Substitutions in an antibody Fv modelled against a Bacillaceae glutaredoxin family protein

Our target was a glutaredoxin family protein from Bacillaceae, or possibly one domain of it: MNIVVYSHSNCIYCNHQKQWMEENNIEFQEKDIKNDQESYMEFLKIKAPGTPFTIIKTKKTEHQIIGFNKEQLTKLLLQPNRMEQ

Our starting binder was an antibody Fv, made of a heavy-chain and a light-chain variable domain: VH: DVQLQESGPSLVKPSQTLSLTCSVTGDPISVKKLSWIRKFPGNRLEYMGYVLRSGDTYYNPSLKSRISITRDTSKNQYYLDLNSVTTEDTATYYCANGPLDYWGQGTLVTVSA VL: DIVLTQSPATLSVTPGNSVSLSCRASQSVGNWLHWYQQKSHESPRLLIKFASTRLSGIPSRFSGSGSGTDFTLSINSVETEDFGMYFCQQRITQNPTFGGGTKLEIK

Predicted complex (target, then binder):
Amino acid sequence: MNIVVYSHSNCIYCNHQKQWMEENNIEFQEKDIKNDQESYMEFLKIKAPGTPFTIIKTKKTEHQIIGFNKEQLTKLLLQPNRMEQ
Amino acid sequence: DVQLQESGPSLVKPSQTLSLTCSVTGDPISVKKLSWIRKFPGNRLEYMGYVLRSGDTYYNPSLKSRISITRDTSKNQYYLDLNSVTTEDTATYYCANGPLDYWGQGTLVTVSA
Amino acid sequence: DIVLTQSPATLSVTPGNSVSLSCRASQSVGNWLHWYQQKSHESPRLLIKFASTRLSGIPSRFSGSGSGTDFTLSINSVETEDFGMYFCQQRITQNPTFGGGTKLEIK
């Protein structure tokens, strides 16, 4: 399972989501679109509608979450059998 | 309960590659992000980067051309390689988990001719 | 990079007295400011996360306050075990940075 969050430090909801994820022991790759040019170019290429934008990839599925949707993130990341090694 | 332990050489010559290992015991599955931090003489701390268990990485831009952080999940080991070292890379090197609430004991690496 | 400036550089105190350690950020870090203690020959120990949340096992005499750019670590009734270095750290950006530290020493 691969978790990527596109974010920037001036995004209040990004900071809330990252804190919530840390408090729930959910590690992820952050892609800082303000301070990392490569991440900004990726963000434009995938045509993400805004931040935070979360991509959760498994072997068979990909989920894209727009905004800090705690209910959807809980369902996908904190349900039984959700965790990979 | 998680334990982190750095290992590797204490002396490295200039222009060589500094290579360190972080071994994770206790509850290694709980460590999903492994960070490297160093402390220079004079008490300056520098975040170097991380690797996730997935293999995804982040590197401090100041080190990006010289640093590689990797892992072997079957051994619960994480690795730091820092290329082309100079005496300015002399520091105590630490590994730590993602939230930086579990740290190894640190290992002093001296870069000297 | 976000620069964290800690003051004073050294703080001499008699055990039993209270002290405050300052950390100022060059730009807003929200509440993403963390405090560490490091004693001689030890690794850093996280005391306070997210400006004011004390970790389990940290004595209640430690408290953190502030938001944005100005932060304080308070130690009420300093004990002899409290002497050492104190560092603040921000993680609001992908490149975490640390303050230069405050040395707390016996007067």

Residues were numbered sequentially along each chain, without an antibody numbering scheme. Every structure here was computed, and every verdict on binding was a prediction drawn from scoring the modelled interface, with nothing measured.

The site had two sides. One was a target helix carrying Asn15, Lys18, Gln19 and Glu22, which faced mainly the light chain. Light-chain Trp32 lay against Lys18 and Gln19, Phe50 lay against Gln19 and Glu22, and Arg91 formed a salt bridge with Glu22. The other side ran from the target's loop residues Glu27 and Phe28 into a strand carrying Gln29, Glu30 and Asp32, with Asn2 and Val4 on another strand nearby. That side faced mainly the heavy chain, whose Lys33 formed a salt bridge with Glu27.

1. In the first round, heavy-chain S54W in CDR-H2 was predicted to bind more tightly than the starting design. The small serine had only grazed the target's Asn2, whereas the tryptophan rested against both Asn2 and Glu27. Its broad ring probably covered surface that serine could not reach, enough to outweigh the loss of a hydrogen bond from heavy-chain Asp56 to Asn2. This variant became the current lead.

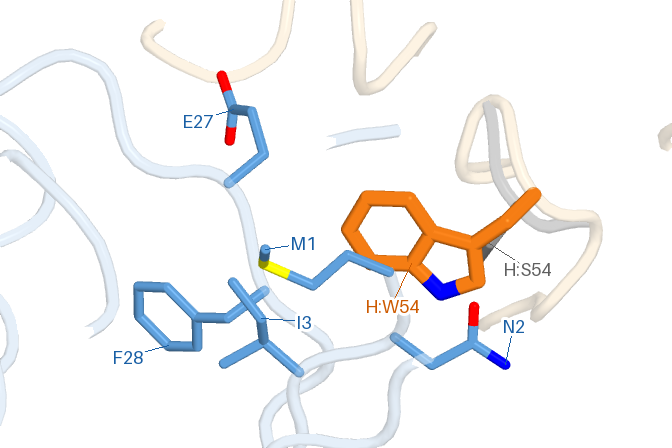
Heavy-chain S54W near target Asn2, Glu27 and Phe28, with the old side chain in gray, the new one in orange and target residues in blue. These views use one predicted model apiece and draw its polar contacts as dashes; some don't hold up in repeat predictions, and the text doesn't count them.

2. With heavy-chain L52K, also in CDR-H2, predicted affinity fell sharply. Leucine had been nestled against the target's Phe28 and Gln29. The lysine variant could not be placed reliably on the target, so there were no new contacts to read. A likely explanation was that a snug nonpolar contact tolerated a charged group poorly, since lysine is costly to strip of water. Leu52 stayed.

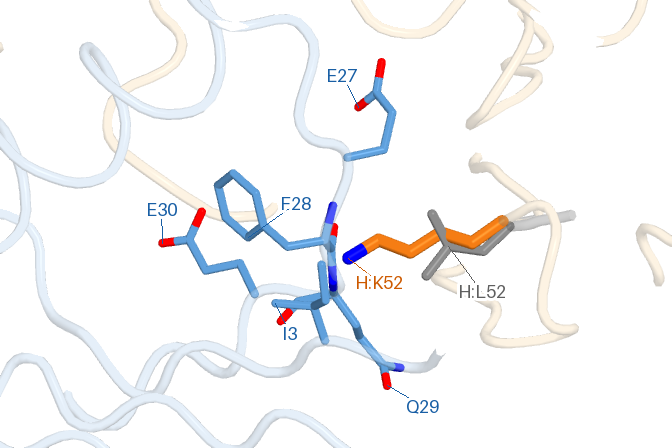
Heavy-chain L52K near target Phe28 and Gln29, with the variant overlaid on the earlier design's pose.

3. Heavy-chain P99N + light-chain T93K, one substitution in each CDR3, was inferior to the current lead by the score. Asn99 still touched the target's Glu22, as proline had. Thr93 had brushed Ser9, Glu30, Asp32 and Asn35, while Lys93 settled against Ser9 and formed no salt bridge with the nearby acids. Elsewhere, heavy-chain Lys33 lost its salt bridge to Glu27, and light-chain Gln94 lost its hold on Asp32. Those losses might have explained the decline, but we could not assign it to either substitution. Neither was kept.

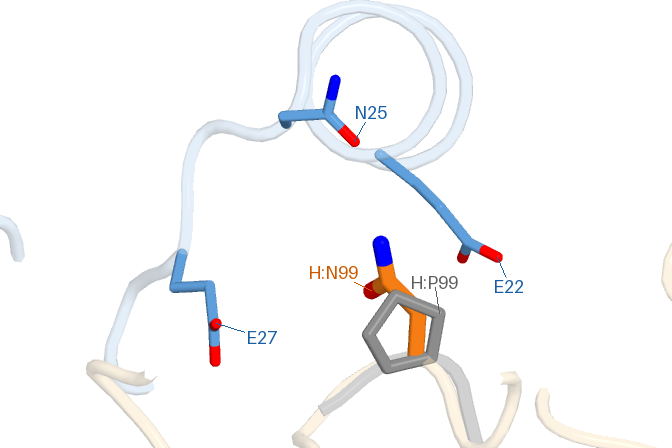
Heavy-chain P99N beside target Glu22, Asn25 and Glu27.

4. Light-chain F50Q + I92Q was predicted to be strongly deleterious. Phe50, in CDR-L2, had covered Gln19 and Glu22 on the target helix. Ile92, in CDR-L3, had sat against Ser9 and Asn15, with its backbone hydrogen-bonded to Lys18. With glutamine at both positions, the model found no trustworthy arrangement of the complex. Even polar target residues have carbon surfaces that nonpolar side chains can cover, and giving up that cover plausibly mattered, though the pair hid each substitution's share. The current lead was unchanged.

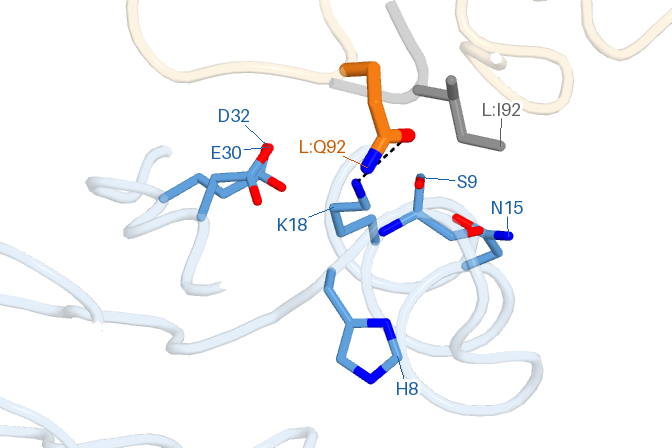
Light-chain I92Q among target Ser9, Asn15 and Lys18.

5. Heavy-chain I29S, in CDR-H1, was predicted to be neutral. Neither the isoleucine nor the serine made any lasting contact with the target, which fitted a position outside the interface. That told us little about the stability of the antibody itself, and the substitution was not carried forward.

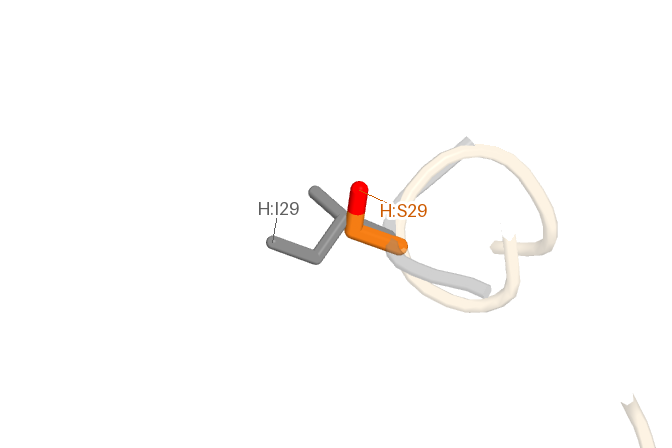
Heavy-chain I29S, with no target residue close enough to be drawn.

6. Next came heavy-chain D56W + light-chain R91L, which was predicted to bind far more weakly. Asp56, in CDR-H2, had leaned on the target's Gln29, and Arg91, in CDR-L3, had supplied the salt bridge to Glu22. This variant yielded no dependable binding geometry. Leucine could not pair with a carboxylate, and tryptophan might have been too bulky beside Gln29. Either or both could have been responsible, and we kept neither.

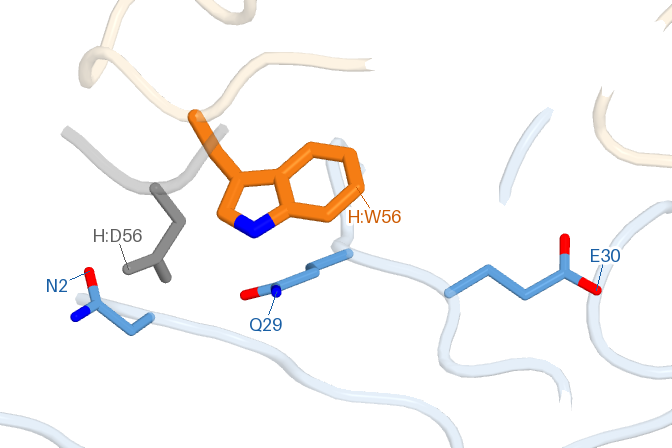
Heavy-chain D56W near target Asn2, Gln29 and Glu30.

7. Light-chain Q94N, in CDR-L3, left predicted affinity essentially unchanged. Glutamine had rested on the target's Asp32 and hydrogen-bonded to its backbone. Asparagine, shorter by a methylene group, made the same kinds of contact with Glu30 instead. It looked like an even trade along the strand, and the current lead retained Gln94.

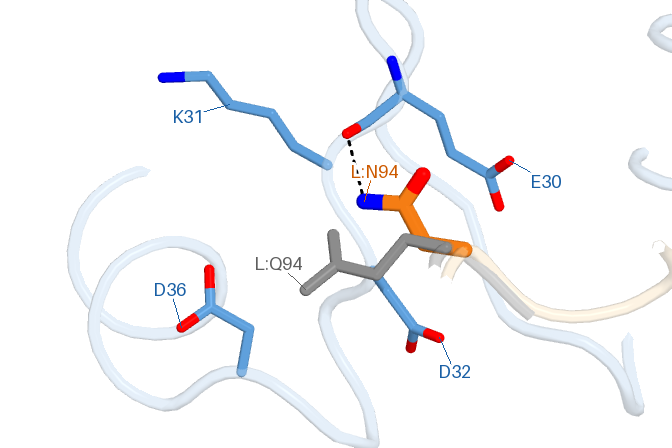
Light-chain Q94N alongside target Glu30, Lys31 and Asp32.

8. Heavy-chain T57W, in CDR-H2, was superior by the score. Both the old and the new residue hydrogen-bonded to the target's Gln29 through their own backbone, and the tryptophan side chain added no direct contact. The changes lay elsewhere: heavy-chain Trp54 now reached Phe28, while light-chain Gln94 gained contact with Glu30 and lost its hydrogen bond to the Asp32 backbone. The new ring might have altered how the loop sat, but the contacts did not clearly explain the gain. The variant became the current lead.

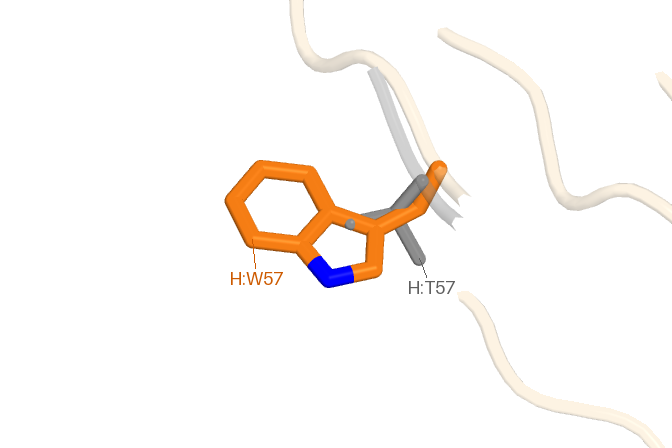
Heavy-chain T57W, shown without target residues because none lay near enough to draw.

9. Heavy-chain K33F, in CDR-H1, was predicted to be very harmful. In the current lead, the lysine lay along the target's Glu27, formed a salt bridge with it and hydrogen-bonded to the backbone of Phe28. The model could not settle on a position for the phenylalanine variant. An aromatic ring offered neither a positive charge nor a hydrogen-bond donor, so it probably left those target oxygens without a partner. We retained Lys33.

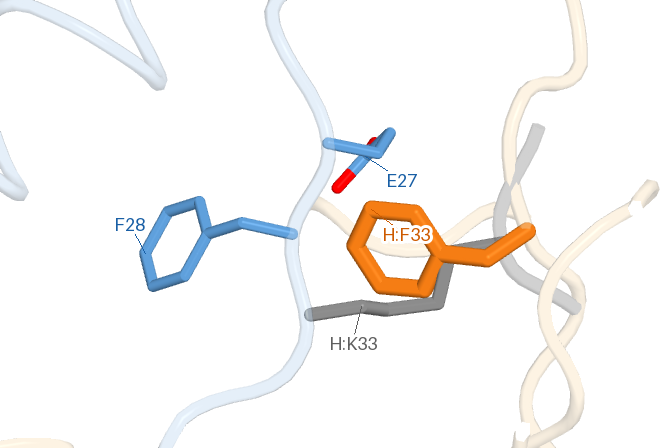
Heavy-chain K33F near target Glu27 and Phe28, with the variant superimposed on the earlier design's pose.

10. Predicted affinity dropped steeply with light-chain I92Y. Tyrosine kept contact with the target's Ser9 and added a hydrogen bond to its backbone, but it gave up isoleucine's contact with Asn15 and the backbone hydrogen bond to Lys18. Heavy-chain Trp54 also came away from Phe28, and heavy-chain Pro99 from Glu22. The larger ring seemed to fit poorly where a compact, branched side chain had sat, and the new hydrogen bond did not compensate. Ile92 remained.

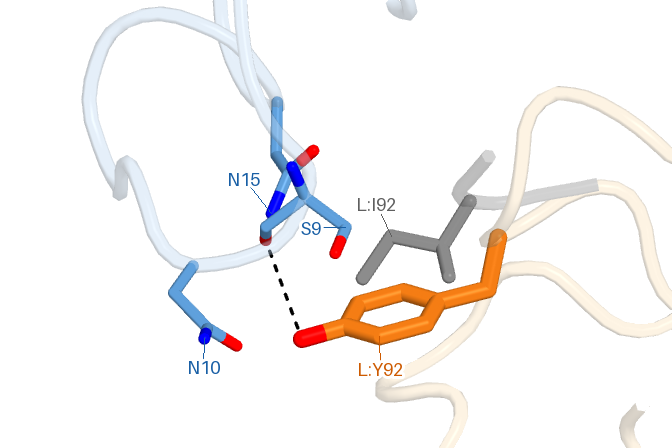
Light-chain I92Y next to target Ser9, Asn10 and Asn15.

11. Heavy-chain D56G + light-chain Q94N was predicted to be beneficial. Glycine only skimmed the target's Gln29, where aspartate had rested. Asn94 gave up glutamine's contact with Asp32, stayed against Glu30 and hydrogen-bonded to its backbone. Around them, heavy-chain Tyr50 gained a hydrogen bond to the Glu30 backbone, Leu52 reached Glu27 and Trp54 reached Val4. In exchange, heavy-chain Lys33 and Trp54 lost their contacts with Phe28, and Pro99 lost its contact with Glu22. Removing a negative charge near an acidic stretch, or freeing the loop with glycine, might have helped CDR-H2 settle. However, D56G was never tried alone, and Q94N had been neutral by itself only on an earlier lead, so the credit belonged to the pair. Both were carried into the current lead.

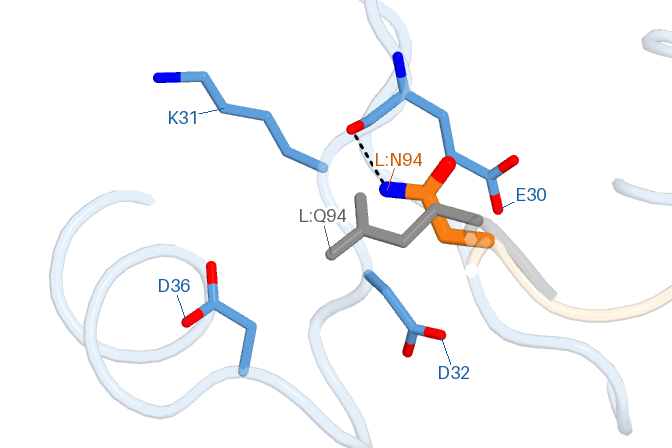
Light-chain Q94N with target Glu30, Lys31, Asp32 and Asp36.

12. Light-chain I92E was far inferior by the score. The antibody adopted a different pose, in which Glu92 hydrogen-bonded to the target's His16 and, through its backbone, to Asn15. Isoleucine's packing against Ser9 and Asn15 was gone, as was its backbone bond to Lys18. Together with the tyrosine result, this suggested a position suited to a compact nonpolar side chain, for which new hydrogen bonds were a poor replacement. The substitution was discarded.

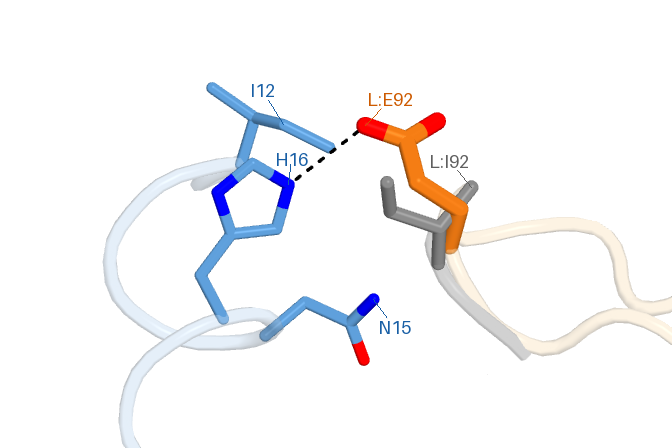
Light-chain I92E near target Ile12, Asn15 and His16, with the old binder overlaid on the new pose.

13. The heavy-chain W54F variant was predicted to bind more weakly than the current lead. Tryptophan had spanned the target's Asn2, Val4 and Gln29, whereas phenylalanine made only glancing contact with Met1. Heavy-chain Leu52 also lost Glu27, although Lys33 regained its hydrogen bond to the Phe28 backbone. Since serine had also scored below tryptophan, the position appeared to need the reach of the larger ring, and aromatic character alone did not suffice. Trp54 was kept.

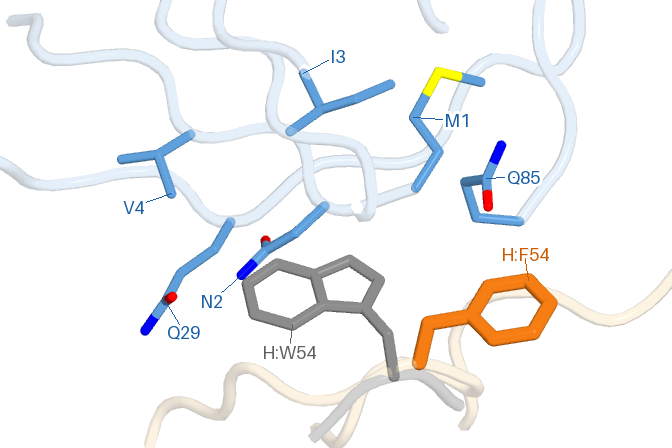
Heavy-chain W54F near target Met1, Asn2, Val4 and Gln29.

14. For light-chain N94Y, predicted affinity fell. Tyrosine stretched across the target's Glu30, Asp32, Asn35 and Asp36, and traded asparagine's hydrogen bond to the Glu30 backbone for one to the Asn35 backbone. Heavy-chain Lys33 again bonded to the Phe28 backbone. The wider footprint therefore did not explain the result. One possibility was that the ring shielded acidic groups from water without offering them enough in return. Asn94 stayed.

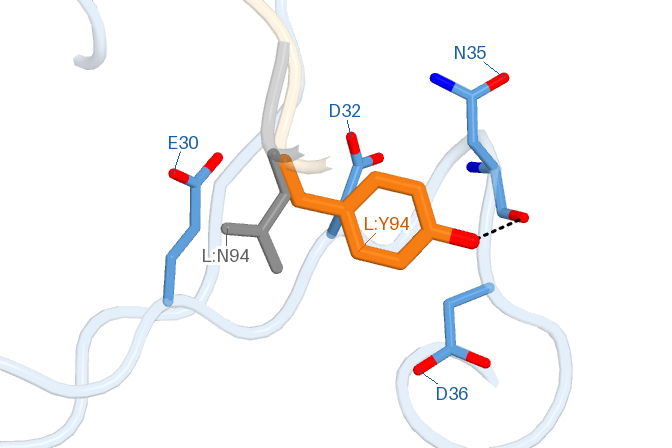
Light-chain N94Y beside target Glu30, Asp32, Asn35 and Asp36.

15. Light-chain R91K was predicted to be harmless, scoring about level with the current lead. Lysine preserved the salt bridge that arginine had made with the target's Glu22, and heavy-chain Lys33 picked up the hydrogen bond to the Phe28 backbone. Either positive side chain apparently served here. With no clear gain, we kept Arg91.

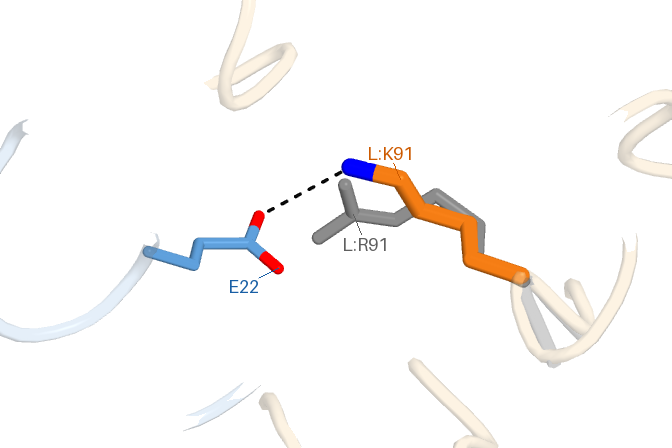
Light-chain R91K facing target Glu22.

The best design overall was the lead from round 11, carrying heavy-chain S54W + D56G + T57W and light-chain Q94N. It was predicted to bind far more tightly than the starting design, and its interface was modelled with confidence.

Its sequence was: VH: DVQLQESGPSLVKPSQTLSLTCSVTGDPISVKKLSWIRKFPGNRLEYMGYVLRWGGWYYNPSLKSRISITRDTSKNQYYLDLNSVTTEDTATYYCANGPLDYWGQGTLVTVSA VL: DIVLTQSPATLSVTPGNSVSLSCRASQSVGNWLHWYQQKSHESPRLLIKFASTRLSGIPSRFSGSGSGTDFTLSINSVETEDFGMYFCQQRITNNPTFGGGTKLEIK

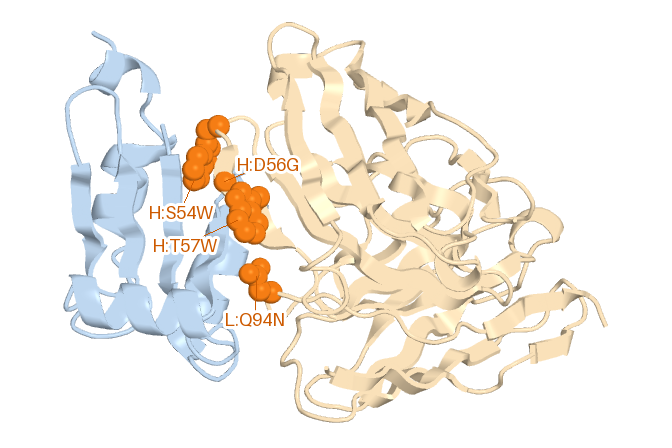
The whole final complex, with the target in pale blue, the binder in pale orange and the side chains that differed from the start as orange spheres.

So what did this target want from a binder? The predictions favored positive side chains opposite two of its glutamates: lysine at heavy-chain 33 for Glu27, and arginine or lysine at light-chain 91 for Glu22. They favored nonpolar packing from heavy-chain Leu52 over Glu27, Phe28 and Gln29, and from a tryptophan at heavy-chain 54 across Asn2, Val4 and Gln29. Tryptophan was also preferred to threonine at heavy-chain 57, for less clear reasons. On the helix side, they favored a compact isoleucine at light-chain 92 against Ser9 and Asn15. Light-chain Trp32 and Phe50 covered the helix too, though neither was tested on its own. Along the strand, a modest amide side chain at light-chain 94 was favored, and asparagine there improved the score when paired with glycine at heavy-chain 56.

The predictions argued against a lysine at heavy-chain 52, a phenylalanine at heavy-chain 33, a smaller side chain at heavy-chain 54, a bulky or acidic one at light-chain 92, and a tyrosine at light-chain 94. In these models, extra contacts were no guarantee of improvement, and the size and charge of each side chain had to suit the patch it faced.